The target was antibiotic biosynthesis monooxygenase from Polyangiaceae bacterium.

Target sequence: MIEIQVVAKFAIKDGNLDEFKRVANEAMAIVREKEAGTLAYDWYFDDENTTCVVIQRYSSPAALLHHIRHVSGHLAELSKLASRSIEVYGIIPPELAEIIAPFGAKIFVPQLWLERQAV

Starting minibinder sequence: SSKRFPLLNYFSKDEAREMLENLAKYIDLNIELYKEDGDEKFRIWAKQAIIVYASTLETLQSR

The two are predicted to dock like this:
């Protein structure tokens, strides 16, 4: 099954950094404990701690659904603390696209990609 | 609503119930944000999440 990549970007509202980090750490703890199918869940902050970008990789669309099951409440909390956008990259079955639509994700379908043989 | 909701192809019944609980929180918080902010995206996200919630619940009860 083709992996799914997700990029979430947050513009953190003034005064909300500490609470934003607390919620992010809760979500990370859940991913570490429960989500073998989440292959990357990497949180990056700019120098001023005003923008956060989360680079995510899931082994399958099912792995993405399991992540949503675990942390959709956390995403709602983050939406109180920051404005955000979410982009999803990969082939998403139409029925799953309906399930992720509430999160405002824009879906990009692959056309060209690089594959290399591991040596 | 459709009787063939695909969520149970991916989740056990207990997992689907957990998703319902977290979707309910997501719905409530987006309704709160809409009431505070007035931004239509929060209303739209809550509405879409309600549709997913209702479809999931209906599927669980059809068994």

All structures were computed rather than measured, so every effect on binding is a prediction.

## Candidate 1: P6A

The replacement P6A was predicted to be tolerated, and the starting design remained the baseline. In the binder's first helix, proline had rested against target E95, whereas alanine found no consistent partner. That contact appeared dispensable.

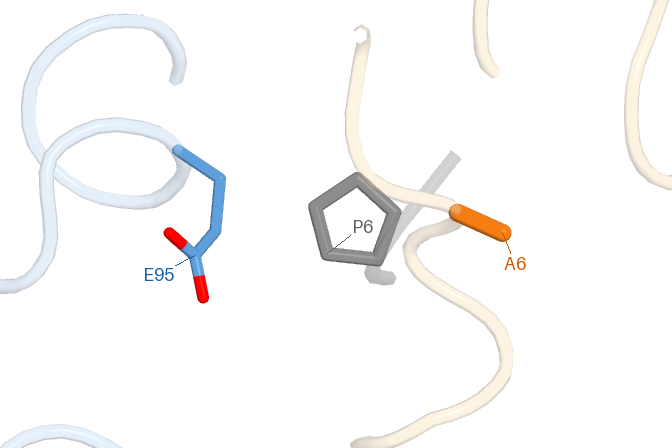
P6A beside target E95, with the old side chain in gray, the new one in orange and the target in blue. Here and below, any dashes link polar atoms that lie close in one sampled model; the text counts only contacts that most of the models share.

## Candidate 2: L33M

L33M left predicted binding essentially unchanged and was not kept. Leucine, in the binder's second helix, had lain against target S79 and K80. The more flexible methionine retained only K80. Elsewhere, binder L7 reached target I99 and binder D37 formed a salt bridge with target K13, without net benefit.

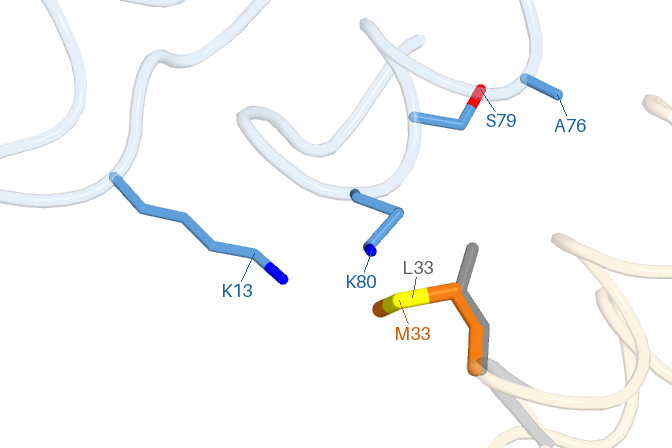
L33M with target K13, A76, S79 and K80.

## Candidate 3: F11L

F11L was predicted to improve binding greatly and became the baseline. From the loop between the binder's first two helices, phenylalanine had touched target L65, H66 and R69. Leucine touched only L65.

The neighboring contacts were also rearranged. Binder Y10 left target A62, L65 and L96, while binder R4 formed a salt bridge with target E98, binder F5 met target E95, and binder L7 met target P61. The smaller side chain may have let the binder's N-terminal segment settle more favorably, which would explain how a residue could touch less of the target yet serve the design better.

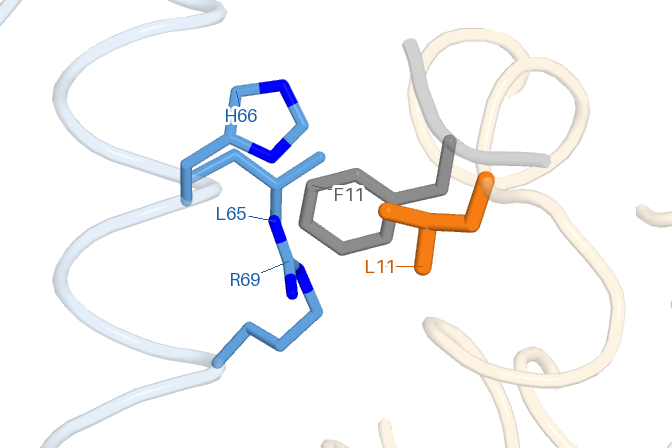
F11L with target L65, H66 and R69.

## Candidate 4: L11V

L11V was predicted to be severely damaging, so leucine stayed. With valine in this loop, the binder could not be placed reliably on the target. Valine is shorter and branches closer to the backbone, so it may have failed to reproduce leucine's fit against target L65.

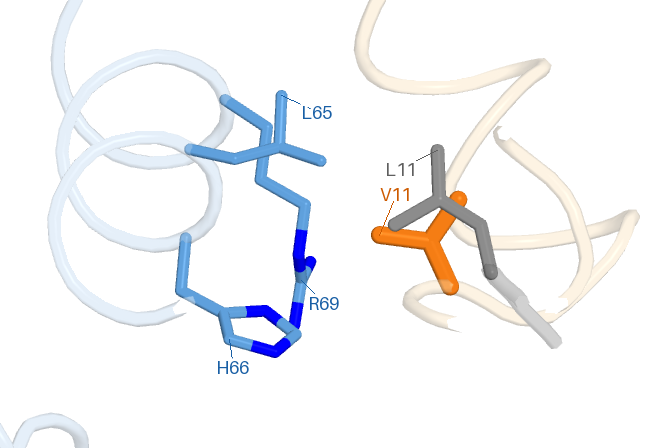
L11V with target L65, H66 and R69.

## Candidate 5: L23A

For L23A, the prediction was sharply impaired binding, and the baseline stood. This leucine in the binder's second helix had only grazed target S72 and F103, yet alanine left the docking uncertain. Such faint contacts hardly explained the loss. Leucine may instead have supported the binder's own fold.

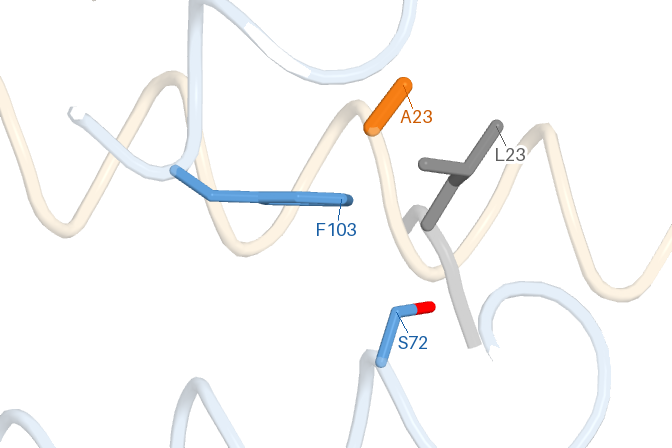
L23A with target S72 and F103.

## Candidate 6: E15D

E15D was predicted to impair binding and was set aside. Both acids, in the binder's second helix, lay against target R69 and formed a salt bridge with it, and the variant added a contact between binder L7 and target L96. The contacts therefore did not explain the decline, though aspartate's shorter reach and weaker preference for helices were possible causes.

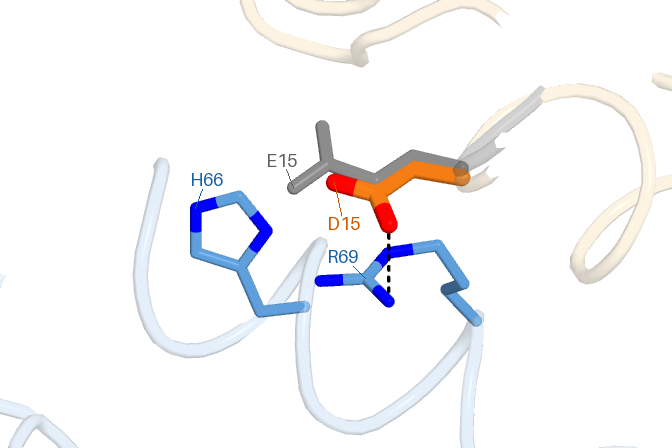
E15D with target H66 and R69.

## Candidate 7: L7E

L7E was predicted to be highly damaging and was dropped. In the binder's first helix, leucine had nestled against target P61 and L65 while its backbone formed a hydrogen bond with target E95. Glutamate gave up those interactions and brought its negative charge up against E95.

Binder L8 and L11 also lost target L65. Charge repulsion and the broken hydrophobic cluster probably outweighed the distant gains, a salt bridge from binder E32 to target K80 and a contact between binder L33 and target S79.

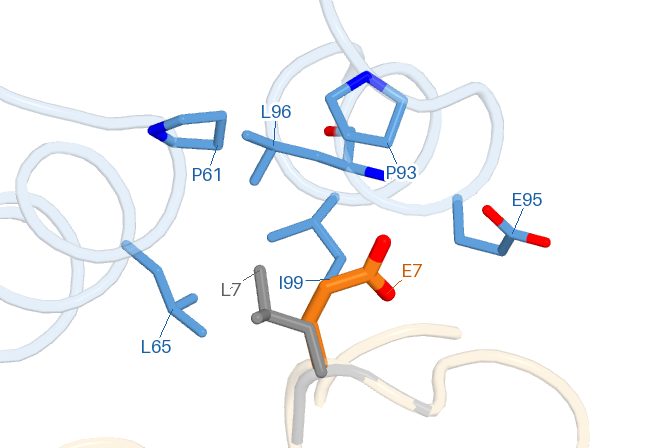
L7E with target P61, L65, P93, E95, L96 and I99.

## Candidate 8: L11Q

L11Q was predicted to impair binding severely, leaving the baseline in place. The loop's leucine had contacted target L65, but glutamine yielded no dependable arrangement of the complex. Its polar amide was presumably a poor partner for that nonpolar side chain.

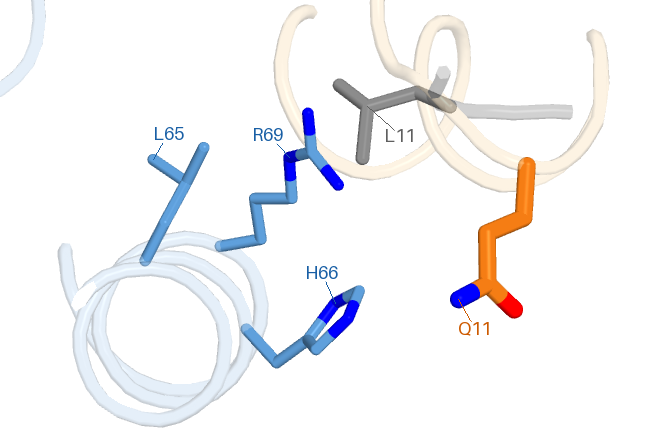
L11Q with target L65, H66 and R69.

## Candidate 9: L11I

The replacement L11I was predicted to be strongly damaging and was not kept. Isoleucine still touched target L65, but binder R4 and F5 lost target E98, and binder L7 lost target P61. Binder Y10 returned to target A62 and L65, and binder L33 met target S79.

This partly resembled the starting arrangement. Since isoleucine and leucine are isomers, the result suggested that the loop needed a particular shape as well as hydrophobicity.

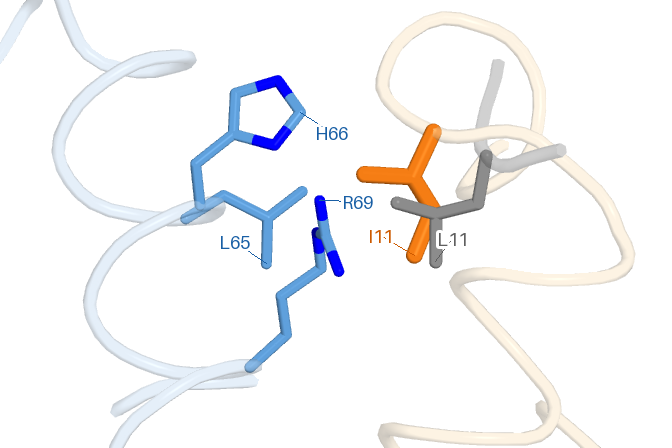
L11I with target L65, H66 and R69.

## Candidate 10: L29A

L29A was predicted to be advantageous and joined F11L in the new baseline. Leucine, in the binder's second helix, had touched target A76 and K80. Alanine kept A76 alone, while binder L33, a turn farther along, gained target S79. Removing bulk may have let the helices sit together more comfortably, and alanine is itself well suited to a helix.

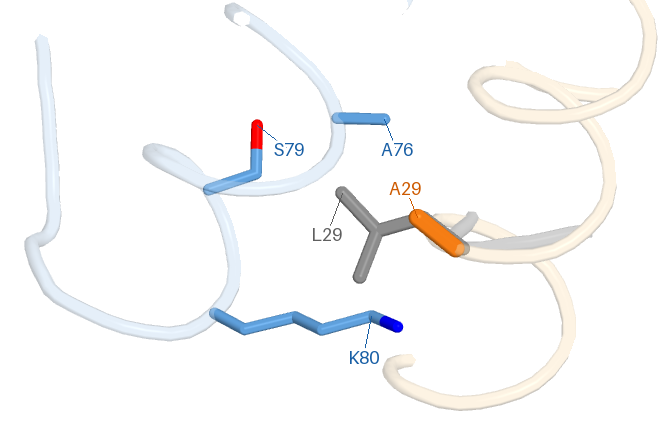
L29A with target A76, S79 and K80.

## Candidate 11: F5Y

With F5Y, predicted binding stayed about level, and the baseline was retained. In the binder's N-terminal loop, either ring lay across target E95, E98 and I99. Tyrosine added a hydrogen bond to E98, while nearby binder P6 lost target E95 and binder L7 traded target A62 for E95. An exposed hydrogen bond often adds little because water competes for both partners.

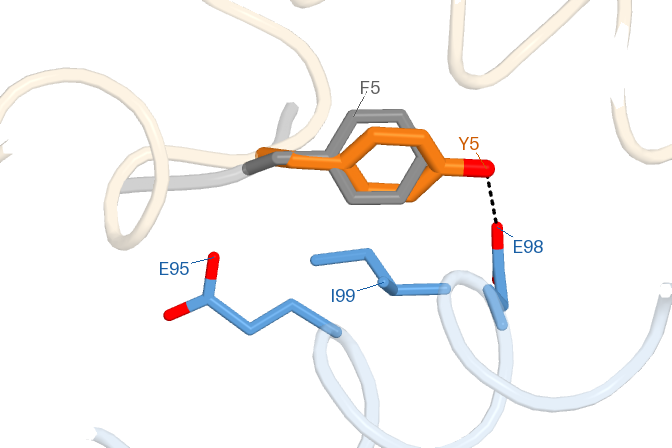
F5Y with target E95, E98 and I99.

## Candidate 12: V52I

V52I was predicted to be tolerated but was not adopted. From the binder's third helix, valine and isoleucine both met target I99. The site apparently had room for the extra carbon without rewarding it.

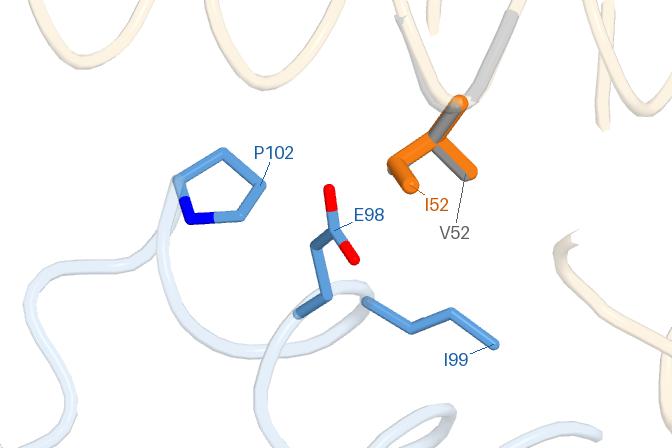
V52I with target E98, I99 and P102.

## Candidate 13: L11K

A large loss of binding was predicted for L11K, so leucine was kept. With lysine in the loop, the binder's position on the target became uncertain. A positive charge would plausibly be unwelcome beside the nonpolar target L65 and near the positive target R69.

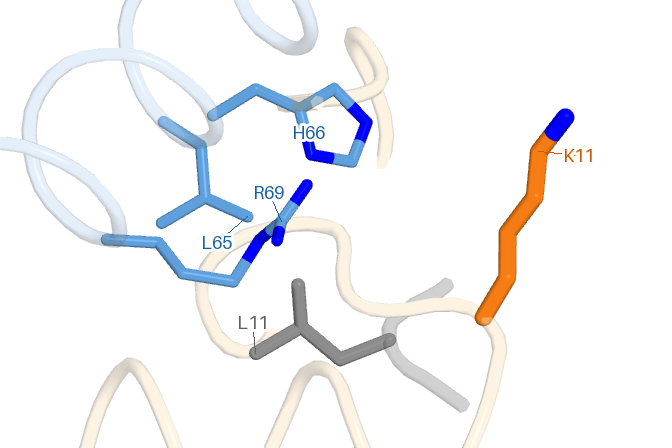
L11K, with the variant laid onto the earlier design's pose, beside target L65, H66 and R69.

## Candidate 14: A49I

A49I was predicted to be neutral, and the baseline held. Alanine in the binder's third helix had touched target P102, and isoleucine extended to target F103 as well. Binder E18 also gained a salt bridge with target K34. However, binder L7 exchanged target P61 and L65 for E95, and binder L8 lost target I99, so gains and losses may have canceled.

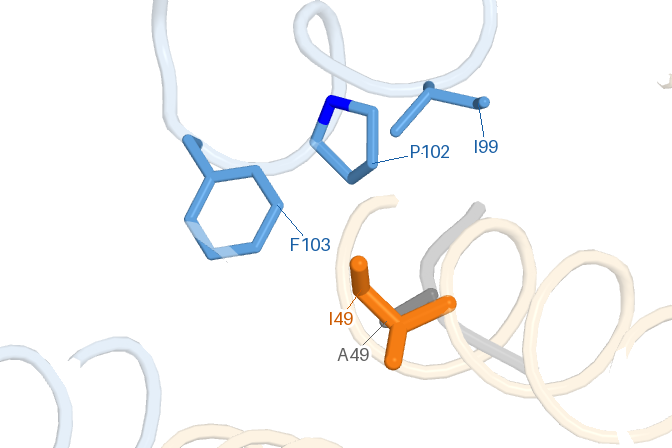
A49I with target I99, P102 and F103.

## Candidate 15: L11F

L11F was predicted to impair binding and was discarded. Restoring the loop's original phenylalanine, now alongside L29A, added target H66 and R69 to the L65 contact and returned binder Y10 to target A62, L65 and L96. The links from binder R4, F5 and L7 to target E98, E95 and P61, respectively, disappeared. This reversal supported the idea that position 11 governed how the N-terminal segment sat.

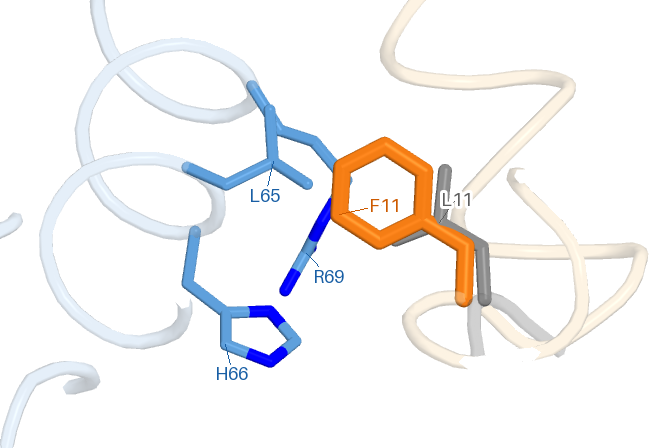
L11F with target L65, H66 and R69.

## Candidate 16: R4K

The replacement R4K was predicted to be tolerated, and the baseline did not change. Arginine in the binder's N-terminal loop had formed a salt bridge with target E98, whereas lysine merely brushed target E95. The bridge thus seemed inessential, and was unlikely to have been the main reason for the predicted benefit of F11L.

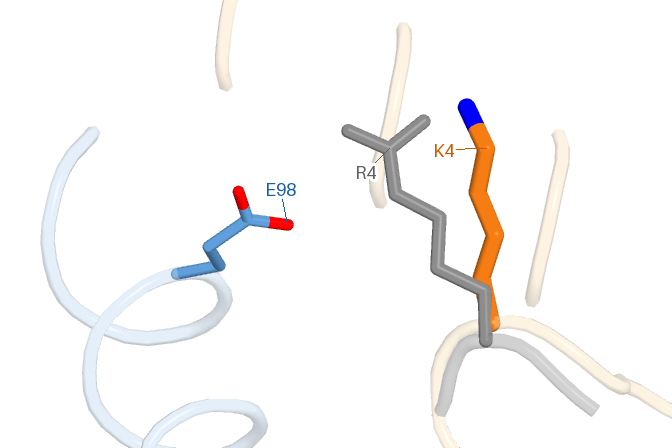
R4K with target E98.

## Candidate 17: F5L

F5L made no clear difference to predicted binding and was not carried forward. Leucine preserved this loop position's contacts with target E95, E98 and I99, while binder L7 shifted from target A62 toward E95 and I99. A sizable nonpolar side chain seemed sufficient here, even without a ring.

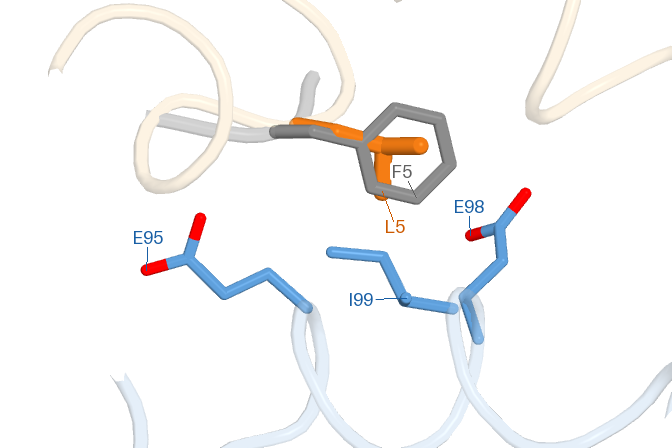
F5L with target E95, E98 and I99.

## Candidate 18: F5K

F5K was predicted to be very damaging, so phenylalanine stayed. Lysine held none of its contacts with target E95, E98 and I99, although the acids might have seemed natural partners. Binder R4 lost its bridge to target E98 and binder N22 lost target S72 and G73, while binder Y10 gained target A62.

Given the tolerance of tyrosine and leucine, this position probably worked by covering I99 and the carbon portions of the glutamates, which a flexible, charged side chain did poorly.

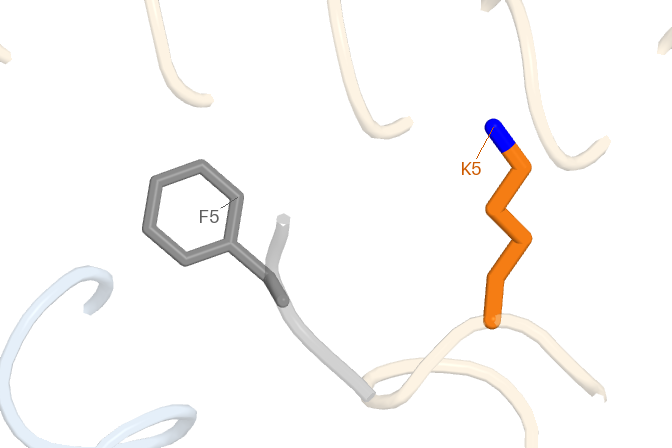
F5K, with the old binder laid onto the new pose and no target residue close enough to be drawn.

## What the predictions favored

The best design overall was F11L+L29A, with a confidently modeled interface and far better predicted binding than the start.

Final sequence: SSKRFPLLNYLSKDEAREMLENLAKYIDANIELYKEDGDEKFRIWAKQAIIVYASTLETLQSR

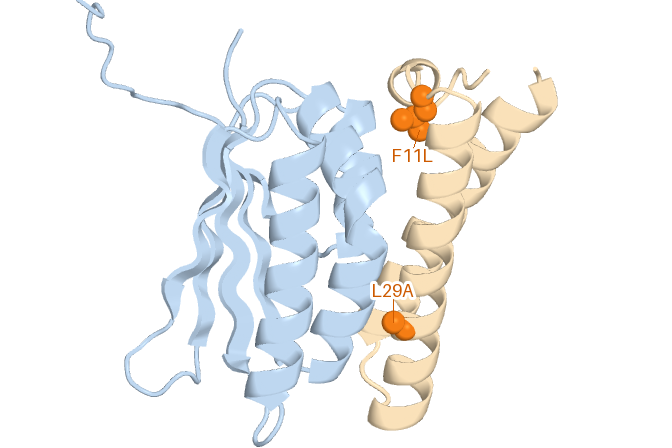
The final complex, with the target in pale blue, the binder in pale orange and the F11L+L29A side chains as orange spheres.

The predictions favored nonpolar coverage of target P61, L65 and I99 by binder positions 5, 7, 8 and 11. Position 11 preferred leucine over every alternative tried. Position 5 accepted phenylalanine, tyrosine or leucine, and position 7 did much better with leucine than glutamate.

Along the binder's second helix, E15 and E18 paired with target R69, with glutamate preferred over aspartate at 15. Leucine was favored at 23 despite its slight target contact, and the smaller alanine at 29, facing target A76.

Other contacts were modeled but never tested by replacement. Binder N22 formed hydrogen bonds with the backbone of target R69 and H70. Binder Y26 lay among target L75, A76, P102 and F103, with hydrogen bonds to R84 and the P102 backbone, and binder W45 and Q48 also met P102.

Binder positions 4, 6, 33, 49 and 52 accepted the replacements tried without predicted gain. The predictions argued most strongly against lysine at 5, glutamate at 7, alanine at 23, and polar or beta-branched side chains at 11.